A nanobody against the bacterial protein CcmA

The starting design is a nanobody that sits against a largely β-stranded face of CcmA, a bacterial protein involved in determining cell shape. All structures and outcomes here are model predictions, untested by experiment.

The target sequence is: MDISKTKAVIGEGAHFSGTISNAKSIEINGTVEADLEAEKVSIGPEGEFRGAIKSDLVVISGHYHGEMHAHSVWATETAQIAGEVHYQSLQMDRGAALNCRVVHNWTEDTGNSVAEPEDEDAASDDAETGDEAS

The starting nanobody is: QVQLQESGGGLVQAGGSLRLSCAASGSSVRDNDVTWYRQAPGKQREWVATMLYQGYPAYASSVEGRFTLSRDNAKNTVYLQMNSLKPEDTAVYYCNLEEYDGDYWGQGTQVTVSS

Backbone model:
Amino acid sequence: MDISKTKAVIGEGAHFSGTISNAKSIEINGTVEADLEAEKVSIGPEGEFRGAIKSDLVVISGHYHGEMHAHSVWATETAQIAGEVHYQSLQMDRGAALNCRVVHNWTEDTGNSVAEPEDEDAASDDAETGDEAS
Amino acid sequence: QVQLQESGGGLVQAGGSLRLSCAASGSSVRDNDVTWYRQAPGKQREWVATMLYQGYPAYASSVEGRFTLSRDNAKNTVYLQMNSLKPEDTAVYYCNLEEYDGDYWGQGTQVTVSS
Repeated sequence: MDISKTKAVIGEGAHFSGTISNAKSIEINGTVEADLEAEKVSIGPEGEFRGAIKSDLVVISGHYHGEMHAHSVWATETAQIAGEVHYQSLQMDRGAALNCRVVHNWTEDTGNSVAEPEDEDAASDDAETGDEAS
Repeated sequence: QVQLQESGGGLVQAGGSLRLSCAASGSSVRDNDVTWYRQAPGKQREWVATMLYQGYPAYASSVEGRFTLSRDNAKNTVYLQMNSLKPEDTAVYYCNLEEYDGDYWGQGTQVTVSS
């Protein structure tokens, strides 16, 4: 058993840009622009993350912008989230600011039965009327 | 130093139950995330469940509804109640405690579910 497991910390004031994959746990307290794959991601209150996340568990206390796919997402009181969040379980504390699409991921059986936000655009109807049946 | 003592593993028939314990010393389960992982022979380690330090449990989809985390801060122990066990739950289960600048692992406890 590997006791000294890979936990990564991006410290406050640090800046990272790139790709992070195959991490067990990563704590982000600095500024990161990356595609990130990890089992657990924590974005601290000072943390700022822009990019894609694929994870089992994401805890967000800071700023996130991008497309997130996770089983469990917890947006804490200080979270500020933009973009898109795909989840099976979502916990949102009071004070969290979610300016994003939230998409419940019915992984095996529902086949995307939940529709998008109700507002069908009134402006783009003319642009798509001739091209496709759906 | 920080030590984790796992217990509660064993052999059980499918449909049965086991309760695993992860007792910590030298660190606090109230202040740190505690995670259960499992590893079957020939497979990569798999996340099972995490008791976040704030007291929120999170579970992998393969165990949700069957496994339940609980925590006793006075005994400095995290429990994993495993119900409706299936042969695919057979693995060595490891407890992990994550502190800010390091993490600690128990030795593992074997769970074997016979069909």

Numbering is sequential along each chain, not by an antibody scheme, and residues belong to the binder unless assigned to the target. In CDR2, Thr50, Leu52 and Ala58 rest on target Leu57, while Leu52, Gln54 and Tyr56 cover target Trp74. Asp33 in CDR1 and Glu98 in CDR3 form salt bridges with target Lys40. Asn96, Glu98 and Asp103 gather around target Lys24, joined by framework Tyr37 and Trp105. Each step edits the incumbent, the best design so far, and is compared with it.

If the binder takes on T50I/Y56R, its engagement with the target will likely be impaired. In the incumbent, Thr50 lies against target Leu57 and Tyr56 against target Trp74. The variant cannot be placed reliably, so its contacts are unknown. Trading an aromatic ring for a flexible cation may be costly, but the two edits cannot be separated.

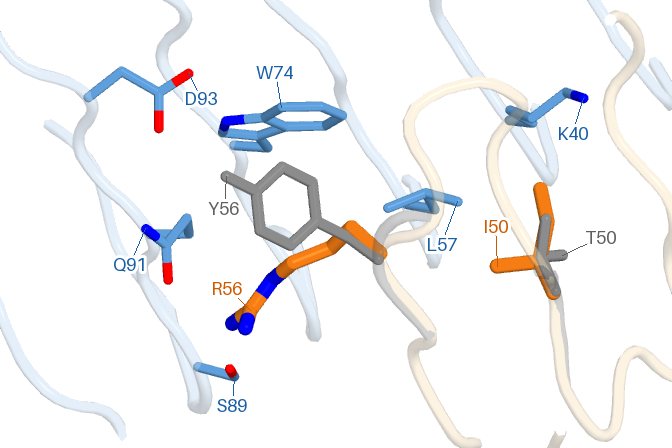
T50I/Y56R laid onto the earlier pose near target Leu57 and Trp74, with old side chains gray, new ones orange and target residues blue. Dashes in these pictures mark polar contacts in a single prediction; a bond that most other predictions lack is treated as absent in the text.

In this model, T50W appears to leave the binder worse at binding the target. A bulky indole replaces the small threonine beside target Leu57, and no dependable pose emerges. The starting design may not accommodate the ring, although no contacts are available to show why.

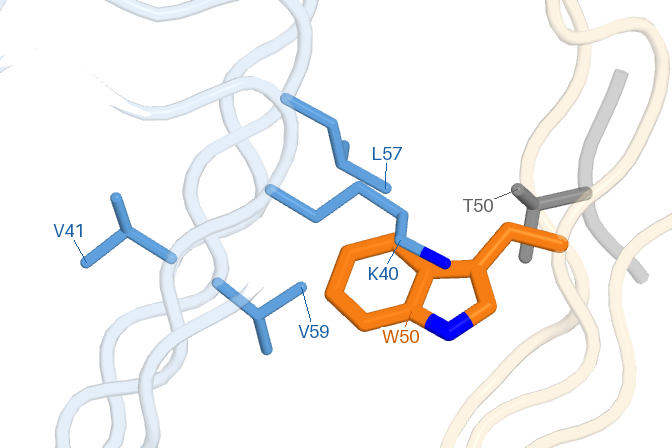
T50W with target Lys40, Val41, Leu57 and Val59.

With N96Y installed, the design is predicted to be an inferior binder. Asn96 hydrogen-bonds to target Lys24, whereas the tyrosine variant has no settled position. A large ring plausibly fits poorly where a compact amide meets the lysine.

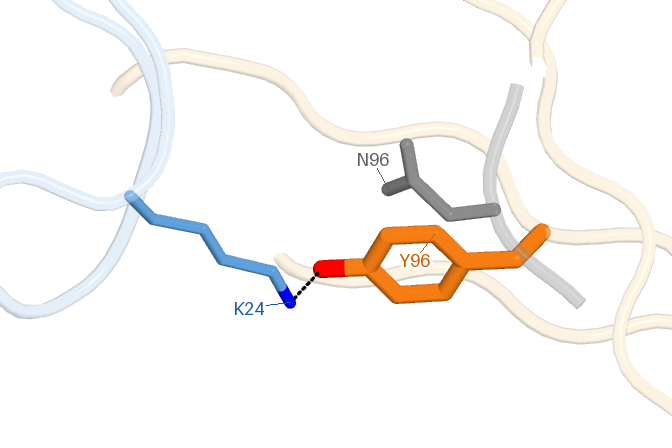
N96Y with target Lys24.

Consider Y100L/D103N, which is expected to worsen binding. Tyr100 lies against target Glu27, and Asp103 forms a salt bridge with target Lys24. The edits remove a ring and a negative charge from CDR3, and either loss could account for the uncertain placement that follows.

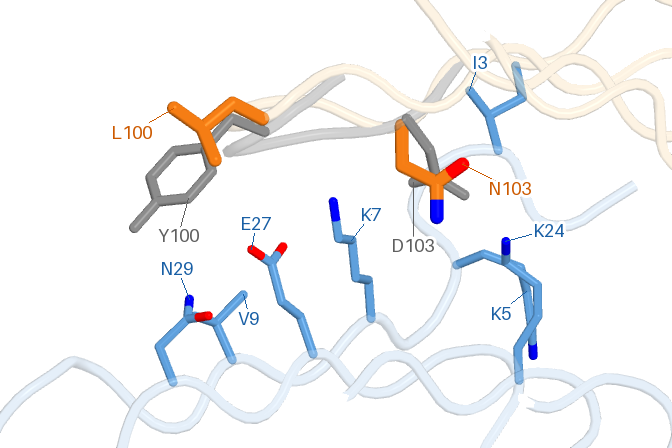
Y100L/D103N laid onto the earlier pose, with target Val9, Lys24 and Glu27.

For Y59W/D103S, the computed result is a loss in binding relative to the incumbent. The hydrogen bond from Tyr59 to target His71 uses the backbone, which tryptophan could also supply, but serine cannot replace the charge Asp103 offers target Lys24. That points tentatively to position 103, though the variant yields no trustworthy pose to check.

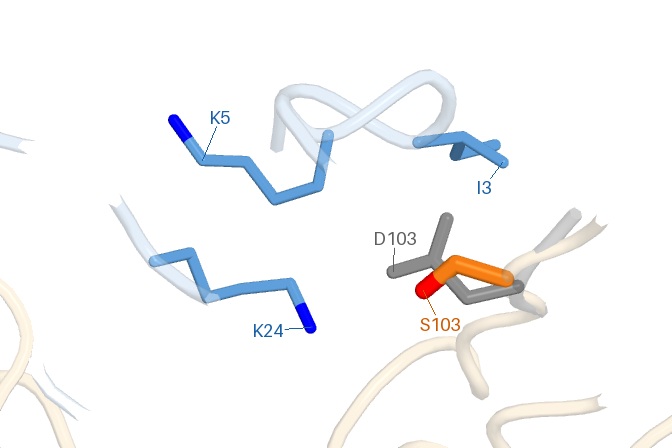
D103S laid onto the earlier pose, with target Ile3, Lys5 and Lys24.

If edited by P57A/D101Y, the binder is predicted to bind more strongly. Neither original residue has a steady target contact. Ala57 still has none, and Tyr101 only grazes target Thr6. Elsewhere, framework Trp47 gains contact with target His71, while Glu98 loses its salt bridge to target Lys24. An indirect effect on loop shape is possible, but the contacts do not explain the gain. Both edits enter the incumbent.

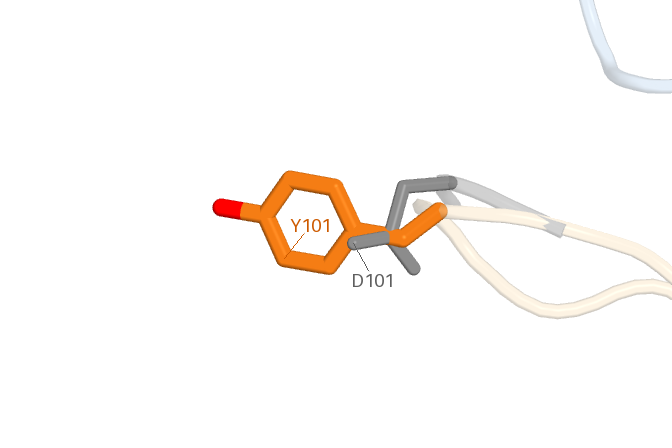
D101Y, with the old binder laid onto the new pose and no target residue close enough to draw.

With Y56T/E98R, engagement will likely be severely impaired. Tyr56 lies against target Trp74 and Gln91, while Glu98 hydrogen-bonds to target Ser25 and pairs with target Lys40. The variant finds no convincing pose. Threonine offers much less surface, and arginine brings a positive charge toward a lysine, so both edits are suspect.

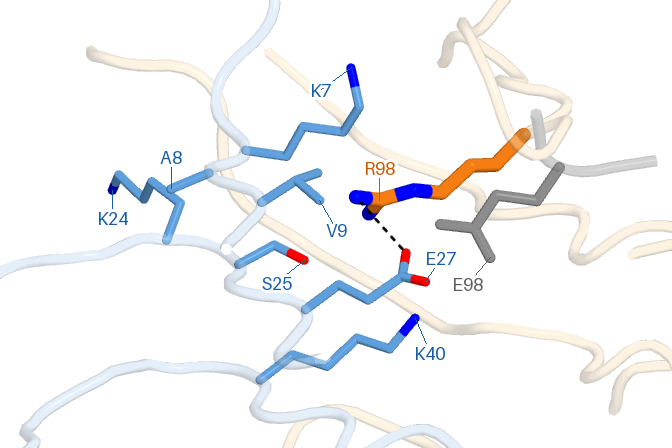
E98R with target Lys7, Lys24, Ser25 and Lys40.

In this model, A57P/E99D appears to leave the binder worse at binding. Neither Ala57 nor Glu99 touches the target steadily, and the variant's placement is unresolved, so contacts offer no explanation. Restoring proline may constrain CDR2, but the shorter acid in CDR3 could equally be responsible.

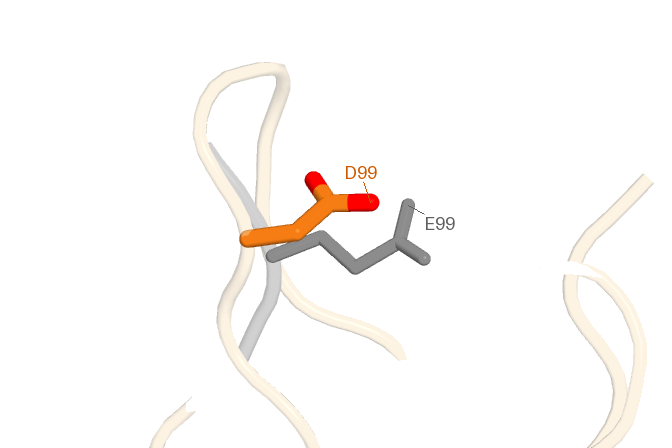
E99D, with no target residue close enough to draw.

With N96T installed, the design is expected to be a much inferior binder. The incumbent's hydrogen bond from Asn96 to target Lys24 gives way to a complex that cannot be modelled with assurance. Since both tyrosine and threonine fall short, the site seems to need asparagine's particular reach and geometry, beyond simple polarity.

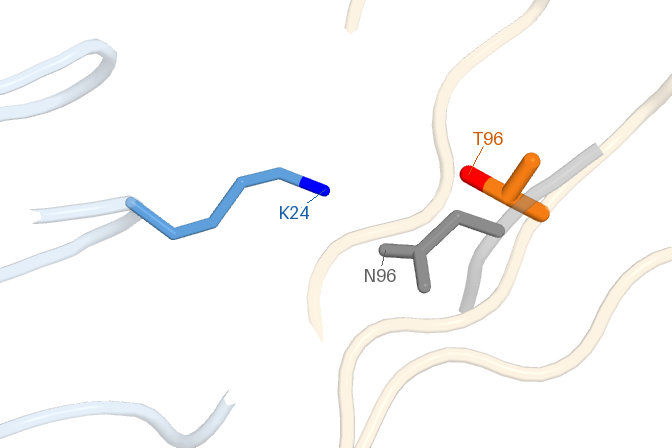
N96T with target Lys24.

Consider T50W again, now alongside Ala57 and Tyr101, where it is predicted to improve binding. Threonine meets only target Leu57, but tryptophan spreads across target Lys40, Asp56 and Leu57. The pose shifts, Glu98 gains a salt bridge to target Lys7, and the backbone at Glu99 and Tyr100 hydrogen-bonds to that same residue. The indole probably suits the nonpolar surface of the leucine and the lysine's stem. Its earlier loss shows that this benefit depends on the surrounding sequence. Trp50 is carried forward.

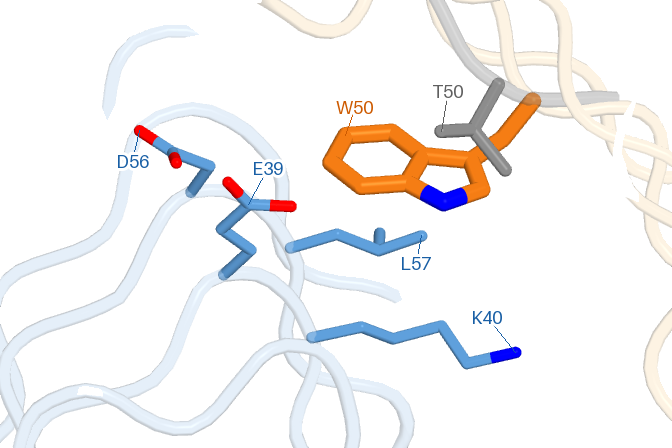
T50W with target Glu39, Lys40, Asp56 and Leu57.

For W50T/Q54D, the modelled result is a large loss relative to the incumbent. The edits withdraw the indole from target Lys40, Asp56 and Leu57 and put a charge where Gln54 lies against target Trp74. No reliable pose remains. Reversing the previous gain probably contributes, and aspartate may add a penalty of its own.

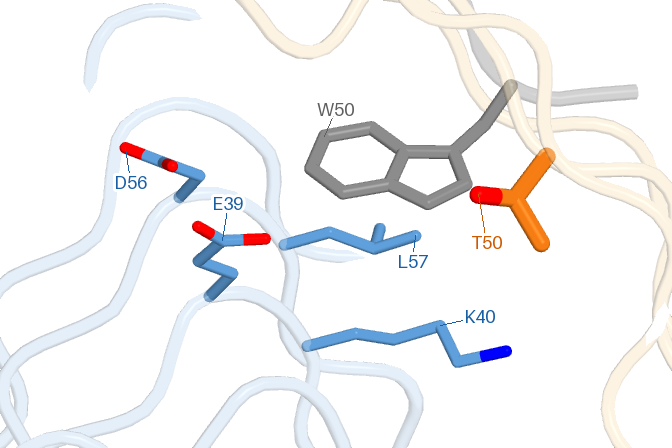
W50T with target Glu39, Lys40, Asp56 and Leu57.

If edited by Y56D/G102R, the binder is predicted to bind far less strongly. Tyr56 covers target Trp74 and Gln91, Gly102 just brushes target Lys7, and the variant cannot be positioned with certainty. Aspartate is a poor partner for an indole face, while arginine adds bulk and like charge near the lysine. Either could be at fault.

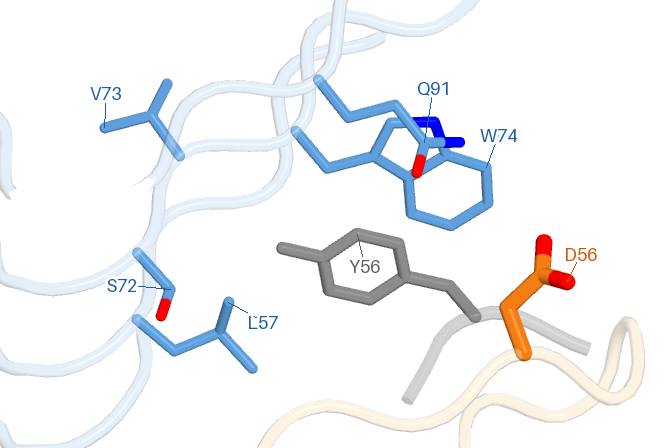
Y56D laid onto the earlier pose, with target Leu57, Trp74 and Gln91.

If the binder takes on W50Q/Y59S, engagement will likely be greatly impaired. Gln50 only skims target Lys40 and Leu57, which tryptophan covers, and Ser59 exchanges a light touch on target His71 for one on target Ser72. As the pose shifts, Glu98 loses its salt bridges to target Lys7 and Lys40, and Glu99 its backbone bond to target Lys7. This fits the idea that Trp50 helps position CDR3, although Y59S may share responsibility.

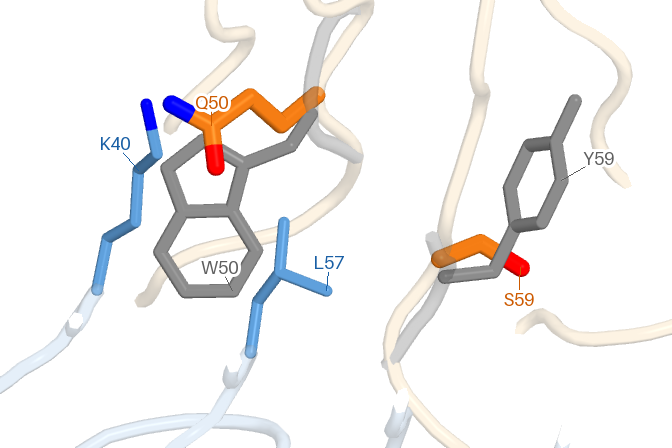
W50Q/Y59S near target Lys40 and Leu57, with the old binder laid onto the new pose.

In this model, D103G appears to leave the binder much worse at binding. Glycine removes the carboxylate that pairs with target Lys24, and the binder's position becomes indeterminate. This single edit supports the suspicion raised by the asparagine and serine variants that the charge matters, though glycine may also loosen the loop.

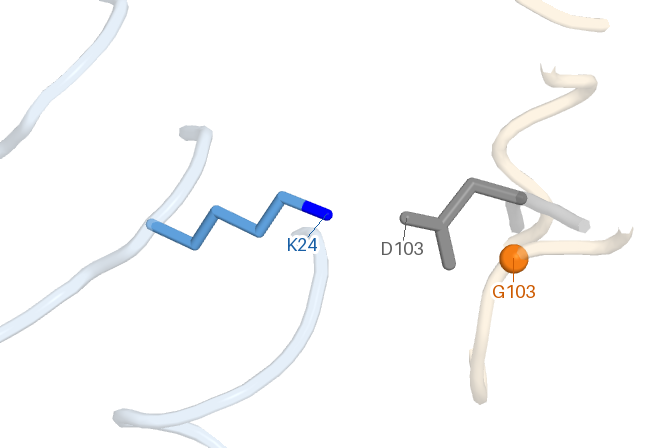
D103G with target Lys24.

With Y53K installed, the design is predicted to be a superior binder. Neither tyrosine nor lysine at this CDR2 position makes a steady contact with the target. The pose shifts, but the contacts do not reveal why that helps. Lys53 joins the incumbent.

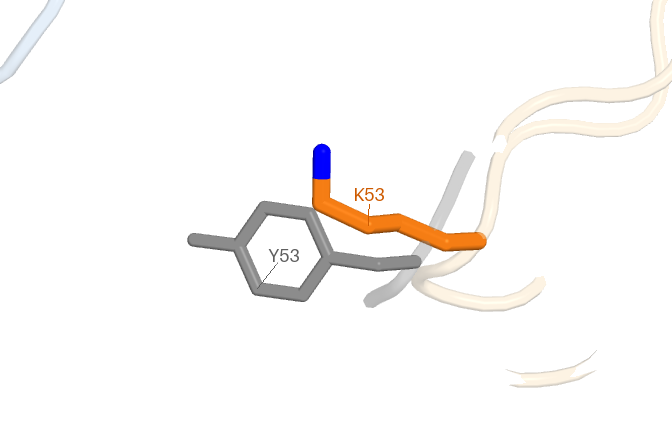
Y53K, with no target residue close enough to draw.

Consider A58T/Y100F, which is expected to improve binding. Ala58 only grazes target Leu57 and Ser72, whereas Thr58 sits against that serine and hydrogen-bonds to it. Phe100 keeps tyrosine's contact with target Val9 but gives up the contact with target Glu27 and the backbone bond to target Lys7. The pose shifts, and Tyr37 transfers its packing from target Lys24 to target Glu39. A small hydroxyl-bearing side chain suits a serine, and a phenyl ring suits a valine, but neither edit can be credited alone. Both are kept.

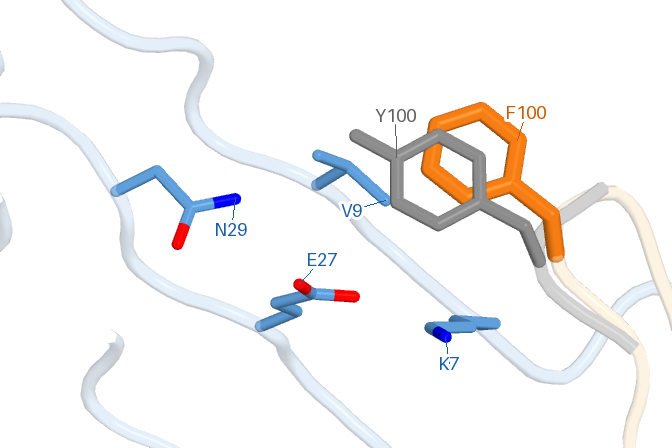
Y100F with target Lys7, Val9, Glu27 and Asn29.

For L52D, the computed result is a large loss in binding relative to the incumbent. Leu52 nestles against target Leu57 and Trp74, while the aspartate variant has no credible pose. The likely cause is the cost of stripping water from a carboxylate and placing it on a hydrophobic patch.

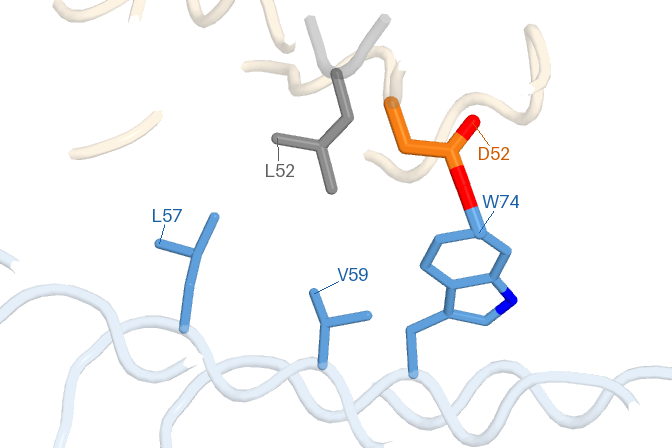
L52D with target Leu57, Val59 and Trp74.

If edited by Y56L/F100I, the binder is predicted to bind far less strongly. Leu56 still lies against target Trp74 and Gln91, but Ile100 only brushes target Lys7 and Val9, where phenylalanine sits firmly on the valine. Glu98 loses its packing and salt bridge with target Lys7 and pairs with target Lys24, while Tyr37 shifts its packing from target Glu39 back to that lysine. Aliphatic side chains appear to be inadequate substitutes for one or both rings.

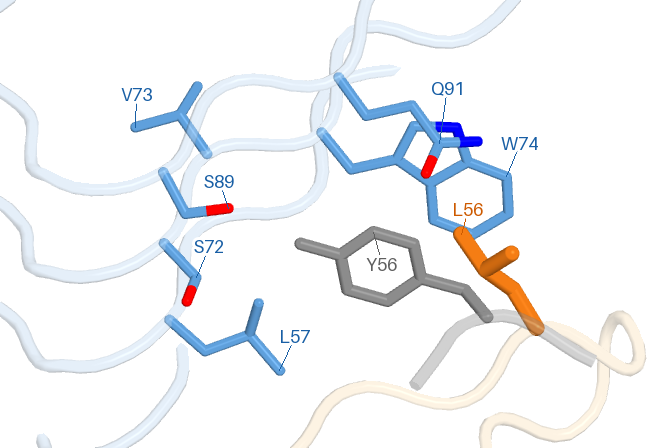
Y56L with target Leu57, Trp74 and Gln91.

The best design overall carries T50W/Y53K/P57A/A58T/Y100F/D101Y. It is predicted to bind far better than the start, and its interface is modelled with confidence.

Its sequence is: QVQLQESGGGLVQAGGSLRLSCAASGSSVRDNDVTWYRQAPGKQREWVAWMLKQGYATYASSVEGRFTLSRDNAKNTVYLQMNSLKPEDTAVYYCNLEEFYGDYWGQGTQVTVSS

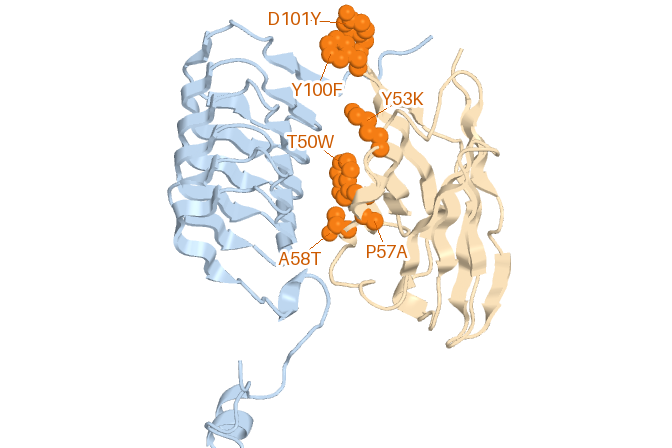
The whole final complex, with the target pale blue, the binder pale orange and side chains that differ from the start as orange spheres.

The predictions favor a binder that covers the target's hydrophobic patch and answers its lysines with acids. Target Leu57 and Trp74 call for nonpolar surface, supplied by Leu52, Tyr56 and, in a suitable background, Trp50, which also reaches target Glu39 and Lys40. Target Lys24 takes a carboxylate from Asp103 and an amide from Asn96. Glu98 pairs with target Lys7 and Lys40, and Asp33 also meets the latter. At the margins, the favored design has a small hydrogen-bonding residue, Thr58, at target Ser72 and a ring, Phe100, on target Val9.

The predictions disfavor a negative charge at position 52, loss of the acid at 103, and tyrosine or threonine at 96. On weaker evidence from paired edits, they also disfavor a positive charge at 98, shrinking Trp50, and giving up the rings at 56 and 100. Positions 53, 57 and 101 make little or no contact yet feature in predicted gains, so residues outside the interface deserve attention, and an edit that loses in one background can merit another look in the next.